Biochemist: The site on this archaeal DUF2784 domain-containing protein mixes greasy methionines and leucines with charged side chains, spread over helices and loops. How does a binder cover the nonpolar parts without taking water from polar groups and leaving them unpaired?

The target is: MTLLRRNMATLVYVLHVAVLAYGALGWMMPMPGPAIHLVFLLAVRYHWHVTGGCVLTEWEKQYLGMPPESDRHFTRDLLRRMGFRHIDDEGAYKVLTAGLGAFAAMDTVFIAGALFGAFN

The starting minibinder, 69 residues long, is: PPLLTEYELTNAYYEMAYFADPDDPDAEADLDEYQAVFTLFVHALRRGEDTSAYNRQLIAVYERWRRAQ

The two are predicted to dock like this:
């Protein structure tokens, strides 16, 4: 395996971690951050709906030379490393969905608060 | 040694792919062998074929690499 392919896989992995971190924490930014973050969360939800998966996972597999039929679920595997050792694909999807809903609700609260304050 | 699950063999692949020294020709050879056999393992597994020989070979390659670290 070439050094270039391994470096690209590392970059995709780091990017994937960064995307999850921004998804989890982006609601905490000052305005207009929550508005941008809400758009991001909706874009991520749309991506899952349209593709049924995650393009970053497929890019990582391609750079590492893994067969396309290999079992890789980035969030499932990350949650297993964090201590949720028995979580499966459906469980990871439920965690992602619940988190997306919770953080979108936080975004909405902050946006609504800013708009309410602007009118009063 | 007991056979490993697909998940465990996949984690070994990630460990080798991300941490093998690219300037060590023995580590590079181990990674190339693991990659080739892992592809055969996944294809056999998806076809419902016996994977025991591939599984044992993957364990042997990984342990050989690990001992050299």
């Amino acid at each position: 395996m070439t050094l270039l392919r391994r470096n690209m896989a590392t970059l995709v992995y780091v990017l994937h971690v960064a995307v999850l971190a921004y998804g989890a924490l982006g609601w905490m930014m000052p305005m207009p951050g929550p508005a941008i973050h809400l758009v991001f969360l909706l874009a991520v939800r749309y991506h899952w709906h349209v593709t049924g998966g995650c393009v970053l996972t497929e890019w990582e597999k391609q750079y590492l030379g893994m067969p396309p039929e290999s079992d890789r679920h980035f969030t499932r595997d990350l949650l297993r490393r964090m201590g949720f050792r028995h979580i499966d694909d459906e469980g990871a999807y439920k965690v992602l969905t619940a988190g997306l809903g919770a953080f979108a609700a936080m975004d909405t609260v902050f946006i609504a608060g800013a708009l309410f304050g602007a009118f009063n | 040694p007991p056979l490993l699950t697909e998940y465990e063999l996949t984690n070994a692949y990630y460990e080798m792919a991300y941490f093998a020294d690219p300037d060590d020709p023995d580590a590079e050879a181990d990674l190339d062998e693991y990659q080739a056999v892992f592809t055969l393992f996944v294809h056999a597994l998806r076809r419902g074929e016996d994977t025991s020989a591939y599984n044992r070979q993957l364990i042997a390659v990984y342990e050989r690499w690990r001992r050299a670290q």

Structural biologist: We can approach that through a ranked series of variants. All structures and binding outcomes here are computed predictions, with no assay behind them. Each round compares a mutation with the parent, meaning the best design so far. The binder meets the target with two helices and the loop between them.

Biochemist: Round 1 is A20G, in that loop. The alanine's backbone hydrogen-bonds to target R6. What happens without its methyl group?

Structural biologist: Predicted affinity is about the same, so the parent stays. Glycine keeps the bond, which needs no side chain, although binder F38 loses its contact with target M66.

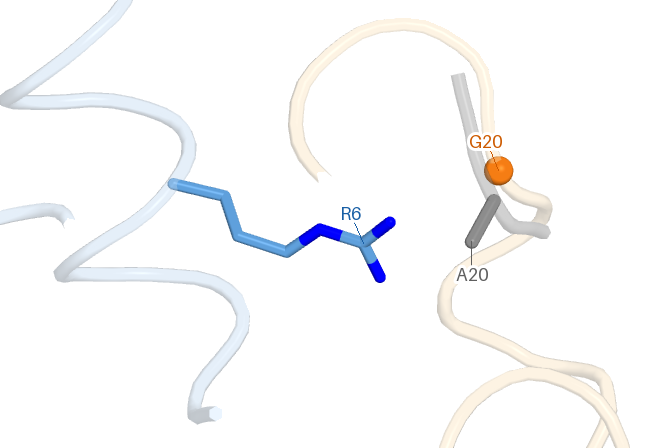
A20G beside target R6, with the old side chain in gray, the new in orange and target residues in blue. Dashes in these pictures mark polar contacts in a single prediction; the text follows the consensus of the predictions, so the two can differ.

Biochemist: In round 2, F38N replaces a helix 2 ring that rests against target M66 and P67. How does that fare?

Structural biologist: It is predicted to be harmless, though no improvement. Asparagine only grazes P67, and binder V42 loses contact with target S70, so this packing seems dispensable.

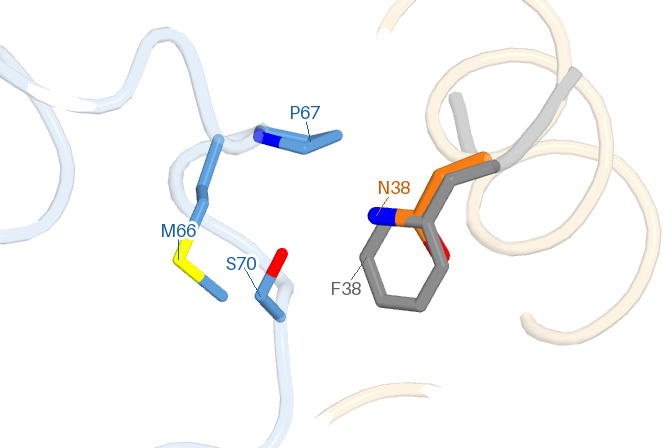
F38N with target M66, P67 and S70.

Biochemist: Round 3 is Y18V, on helix 1. The tyrosine lies against target A9, T10 and L64, and hydrogen-bonds to E60 and the A9 backbone.

Structural biologist: The variant underperforms in silico, and its placement on the target is uncertain. My inference is that a short valine with no hydroxyl can replace neither the ring's packing nor its polar bonds.

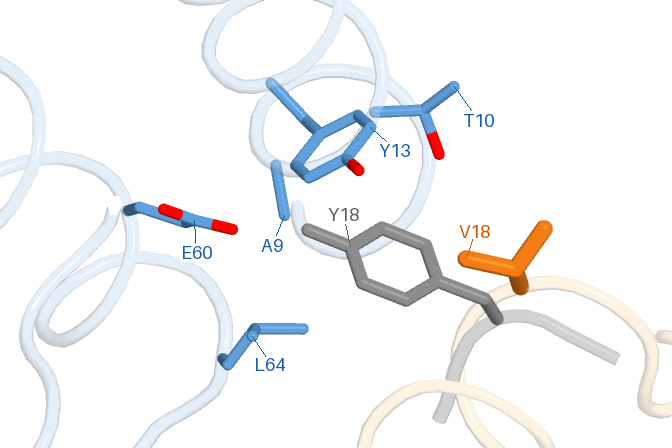
Y18V among target A9, T10, Y13, E60 and L64.

Biochemist: What about H43R in round 4? This helix 2 histidine hydrogen-bonds to target E69.

Structural biologist: It ties with the parent in silico and is not kept. Arginine could pair with glutamate in principle, but here it merely brushes E69. The histidine's bond apparently adds little.

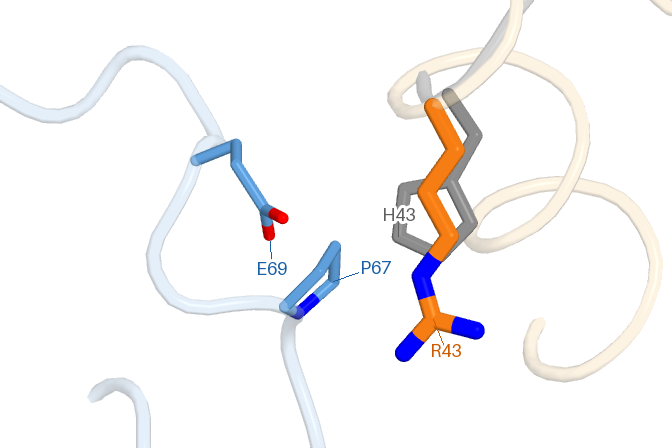
H43R near target P67 and E69.

Biochemist: Round 5 brings A17P, at a helix 1 alanine in light contact with target R6 and L64.

Structural biologist: Predicted affinity is lower. Proline does settle against target M1 and L64, but it lacks the amide hydrogen that a helical hydrogen bond needs, and the strain may outweigh that contact.

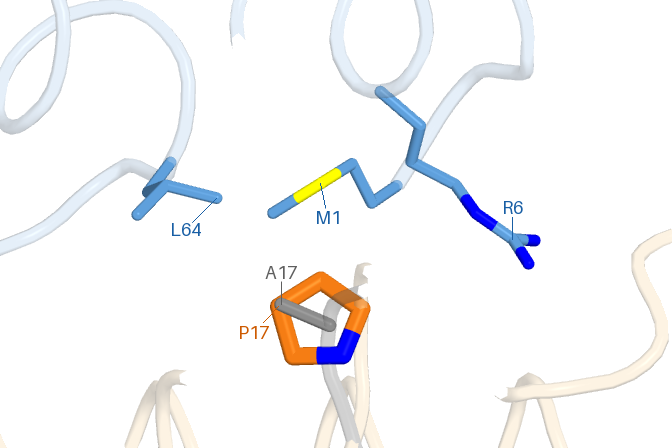
A17P with target M1, R6 and L64.

Biochemist: Round 6 is P22D. The loop proline leans on target L3 and R6. What does an acid do there?

Structural biologist: It makes no real difference to predicted affinity. Aspartate hardly reaches either residue and forms no salt bridge with R6. Having an opposite charge nearby doesn't guarantee a pairing.

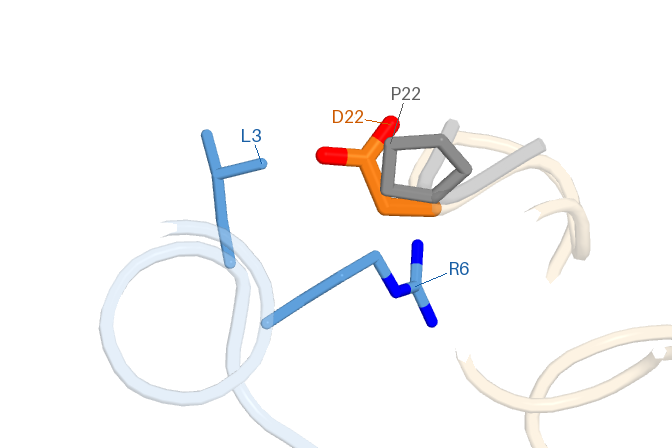
P22D beside target L3 and R6.

Biochemist: And Q35Y, in round 7? The glutamine, on helix 2, hydrogen-bonds to the backbone of target G65.

Structural biologist: That is predicted to be very harmful, and no reliable bound arrangement emerges. A slender, flexible amide suits a close approach to the target's backbone. A rigid ring probably loses the bond and crowds the target's loop.

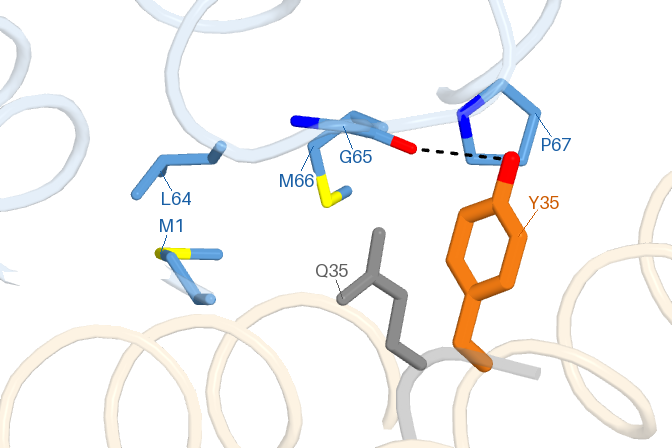
Q35Y with target M1, L64, G65, M66 and P67.

Biochemist: Round 8, V42K, puts lysine where a helix 2 valine sits against target P67, E69 and S70.

Structural biologist: Predicted affinity is far lower, and the complex is too uncertain for reading contacts. Despite the acidic E69, this spot may favor a compact nonpolar group, since partly burying a charge is costly.

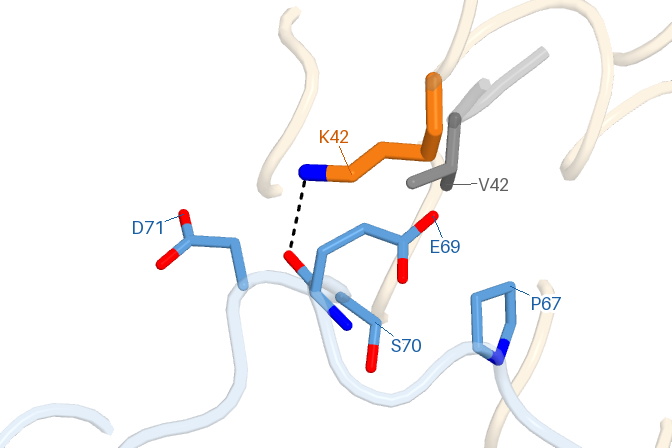
V42K near target P67, E69, S70 and D71.

Biochemist: In round 9, Y7A removes a helix 1 ring that lies against target R80. What follows?

Structural biologist: It underperforms the parent in silico. Alanine makes only glancing contact with target D71, R76 and R80. An aromatic face is a good partner for arginine, and a methyl group is presumably too small to substitute.

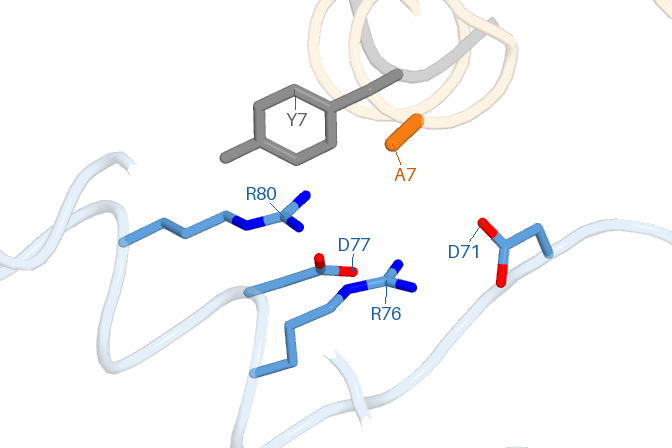
Y7A with target D71, R76, D77 and R80.

Biochemist: Round 10 returns to the loop proline that touches target L3 and R6, with P22W.

Structural biologist: The computed result is a draw. Tryptophan rests on L3 but gives up the packing against R6, so bulk alone seems to buy nothing.

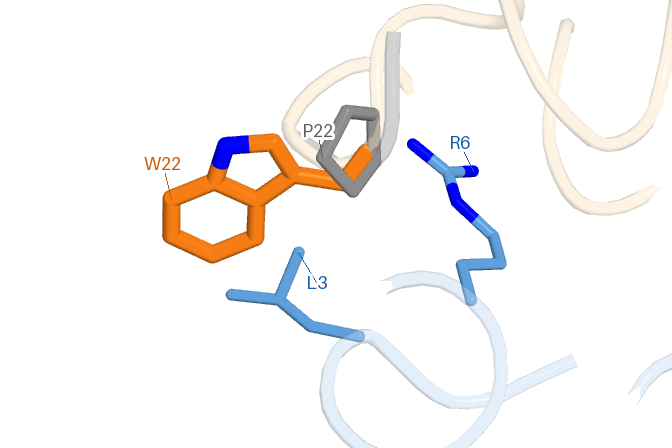
P22W beside target L3 and R6.

Biochemist: Round 11 is A17Y. How does a ring compare with the alanine that skims target R6 and L64?

Structural biologist: It underperforms badly in silico, with no dependable placement of the binder. Light contact need not mean spare room. Alanine probably sits where the proteins approach too closely for a ring.

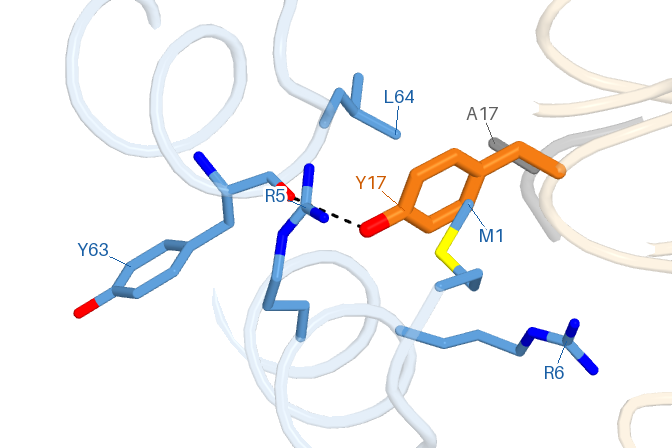
A17Y among target M1, R5, R6, Y63 and L64.

Biochemist: In round 12, A20S adds a hydroxyl to the loop residue whose backbone bonds to target R6.

Structural biologist: Predicted affinity holds steady, and the bond persists. Alanine, glycine and serine all serve, which suggests that the main chain does the work here.

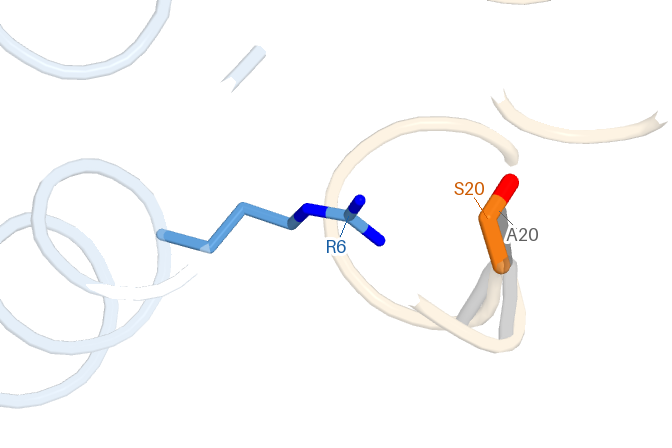
A20S next to target R6.

Biochemist: Round 13 is A17R, a long, flexible side chain in place of the alanine lightly touching target R6 and L64.

Structural biologist: The mutation is predicted to be severely harmful, and it yields no trustworthy complex. Repulsion from target arginines may contribute, but neutral tyrosine is also very costly, so size is the simpler explanation.

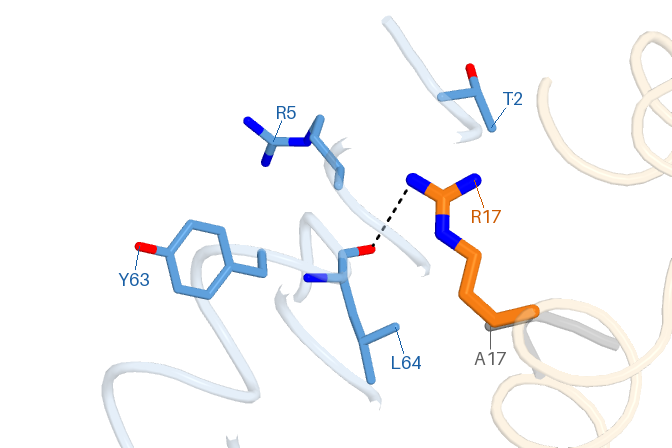
A17R with target T2, R5, Y63 and L64.

Biochemist: What of V42H in round 14, at the valine nestled against target P67, E69 and S70?

Structural biologist: Predicted affinity is lower. Histidine touches the same residues, and binder E6 and Y7 gain contacts. However, binder R46 loses its bond to the target E69 backbone, and binder F38 leaves target M66. As with lysine, a larger, more polar group may disturb the fit along this loop.

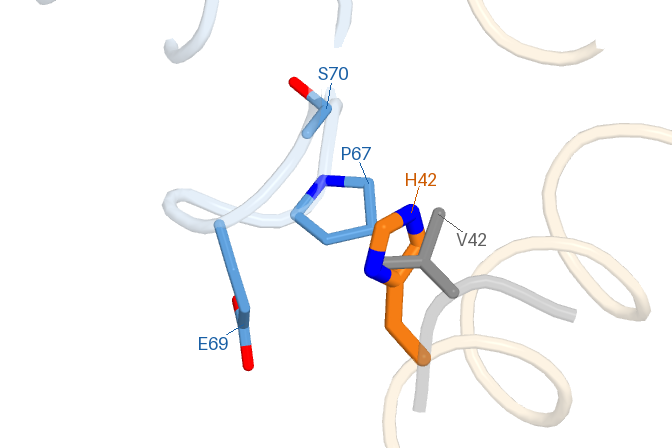
V42H with target P67, E69 and S70.

Biochemist: Round 15 is M16H, on helix 1, where methionine only just reaches target R6.

Structural biologist: It is neutral in silico, so the starting design remains the parent. Histidine makes no consistent contact with the target, suggesting that this position is peripheral.

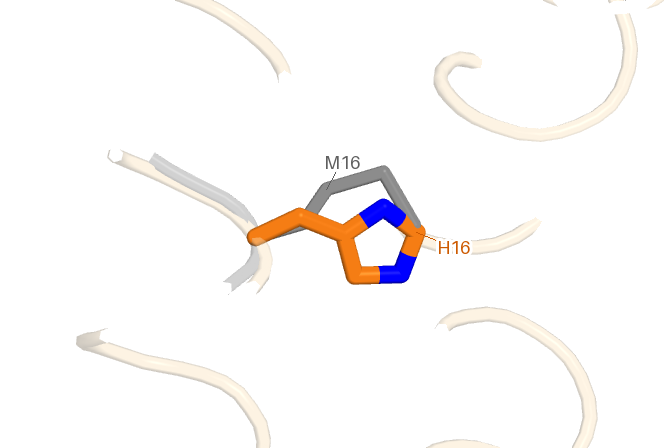
M16H on the binder, with no target residue close enough to be drawn.

Biochemist: Round 16 is L31F. This helix 2 leucine has faint contact with target M1 and R6.

Structural biologist: The variant outperforms the parent in silico and takes its place. Phenylalanine packs against M1, while binder Y13 gains contact with target L64 and a hydrogen bond to the target M66 backbone. The ring plausibly fills space beside the methionine and helps seat neighboring residues.

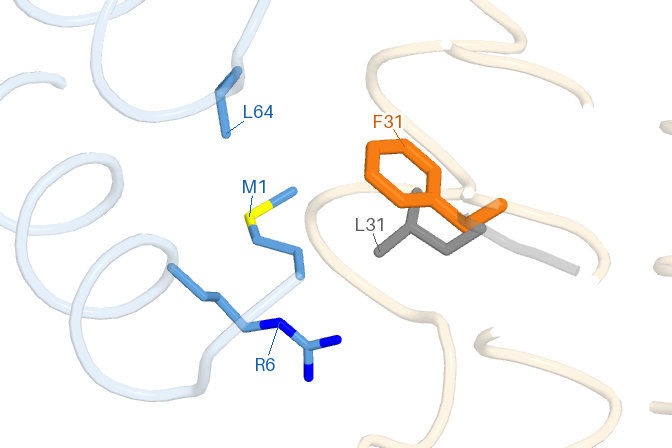
L31F near target M1, R6 and L64.

Biochemist: Round 17 adds P22L to the L31F parent, in which the proline rests only on target R6.

Structural biologist: Predicted affinity is higher, and the mutation is carried forward. Leucine spans target M1, L3 and R6. Its branched hydrocarbon may fit this patch better than aspartate or tryptophan does, although those variants lack F31, so the comparison is imperfect.

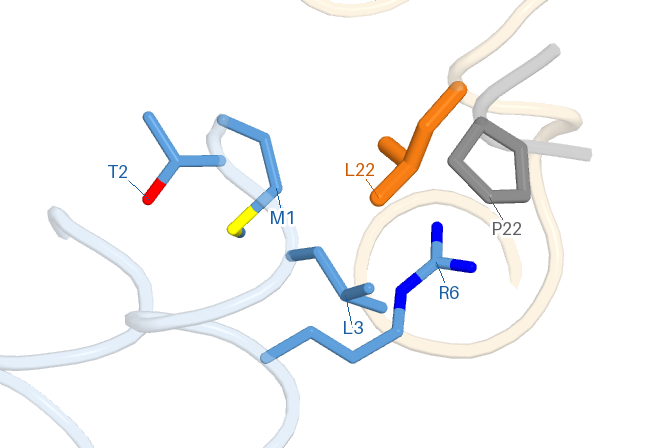
P22L with target M1, T2, L3 and R6.

Biochemist: Round 18 makes Y14L on L31F/P22L. The helix 1 tyrosine contacts target L64, M66 and R72, and hydrogen-bonds to that arginine.

Structural biologist: This is predicted to be helpful, and it joins the parent. Leucine keeps only the packing against R72, while binder Y7 gains contact with target D77. The contacts don't readily explain the gain, though a smaller side chain might let the helix settle more comfortably.

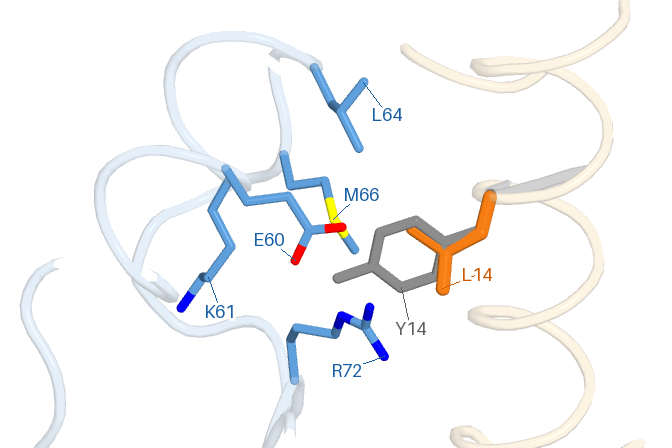
Y14L among target E60, K61, L64, M66 and R72.

Biochemist: Round 19 revisits H43R, now on L31F/P22L/Y14L, where the histidine only grazes target P67 and E69.

Structural biologist: Predicted affinity is essentially unchanged, and the parent stays. This time arginine forms a salt bridge with E69, and binder T39 gains contact with target P67. The cost of taking water from both charges may cancel their attraction.

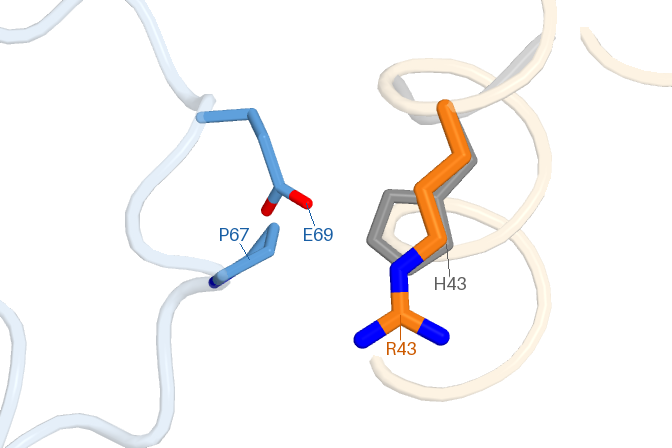
H43R beside target P67 and E69.

Biochemist: Which design comes out best overall?

Structural biologist: L31F/P22L/Y14L, which far outperforms the start in silico and has a confidently predicted interface.

Its sequence is: PPLLTEYELTNAYLEMAYFADLDDPDAEADFDEYQAVFTLFVHALRRGEDTSAYNRQLIAVYERWRRAQ

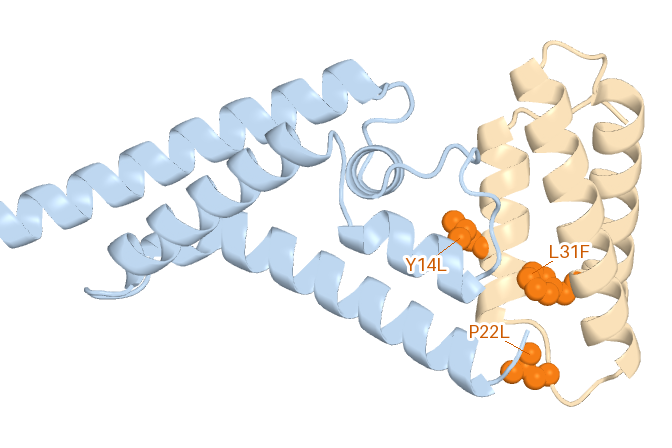
The final complex, with the target in pale blue, the binder in pale orange and the side chains of binder L14, L22 and F31 as orange spheres.

Biochemist: So what does this target want from a binder?

Structural biologist: The predictions favor well-fitted nonpolar groups around the target's N-terminus, with binder F31 against M1 and binder L22 across M1, L3 and R6. In that setting they also prefer leucine to tyrosine at binder position 14, beside target R72.

They favor keeping binder Y18, which combines packing with bonds to target E60 and the A9 backbone, and the ring of binder Y7 against target R80. Along the target's loop, the preferences are a slim amide at binder position 35, bonding to the G65 backbone, and a compact valine at 42. Binder E6, Y13 and R46 also bond to the target's backbone, but no variant tests them.

The mutations to avoid are proline or large side chains at binder position 17, tyrosine at 35, lysine or histidine at 42, and small replacements for Y7 or Y18. Binder positions 16, 20, 38 and 43 tolerate the substitutions tried. Adding a charge near an opposite one on the target brings no predicted gain at 22, 42 or 43, so the predictions favor getting side-chain size and shape to fit first.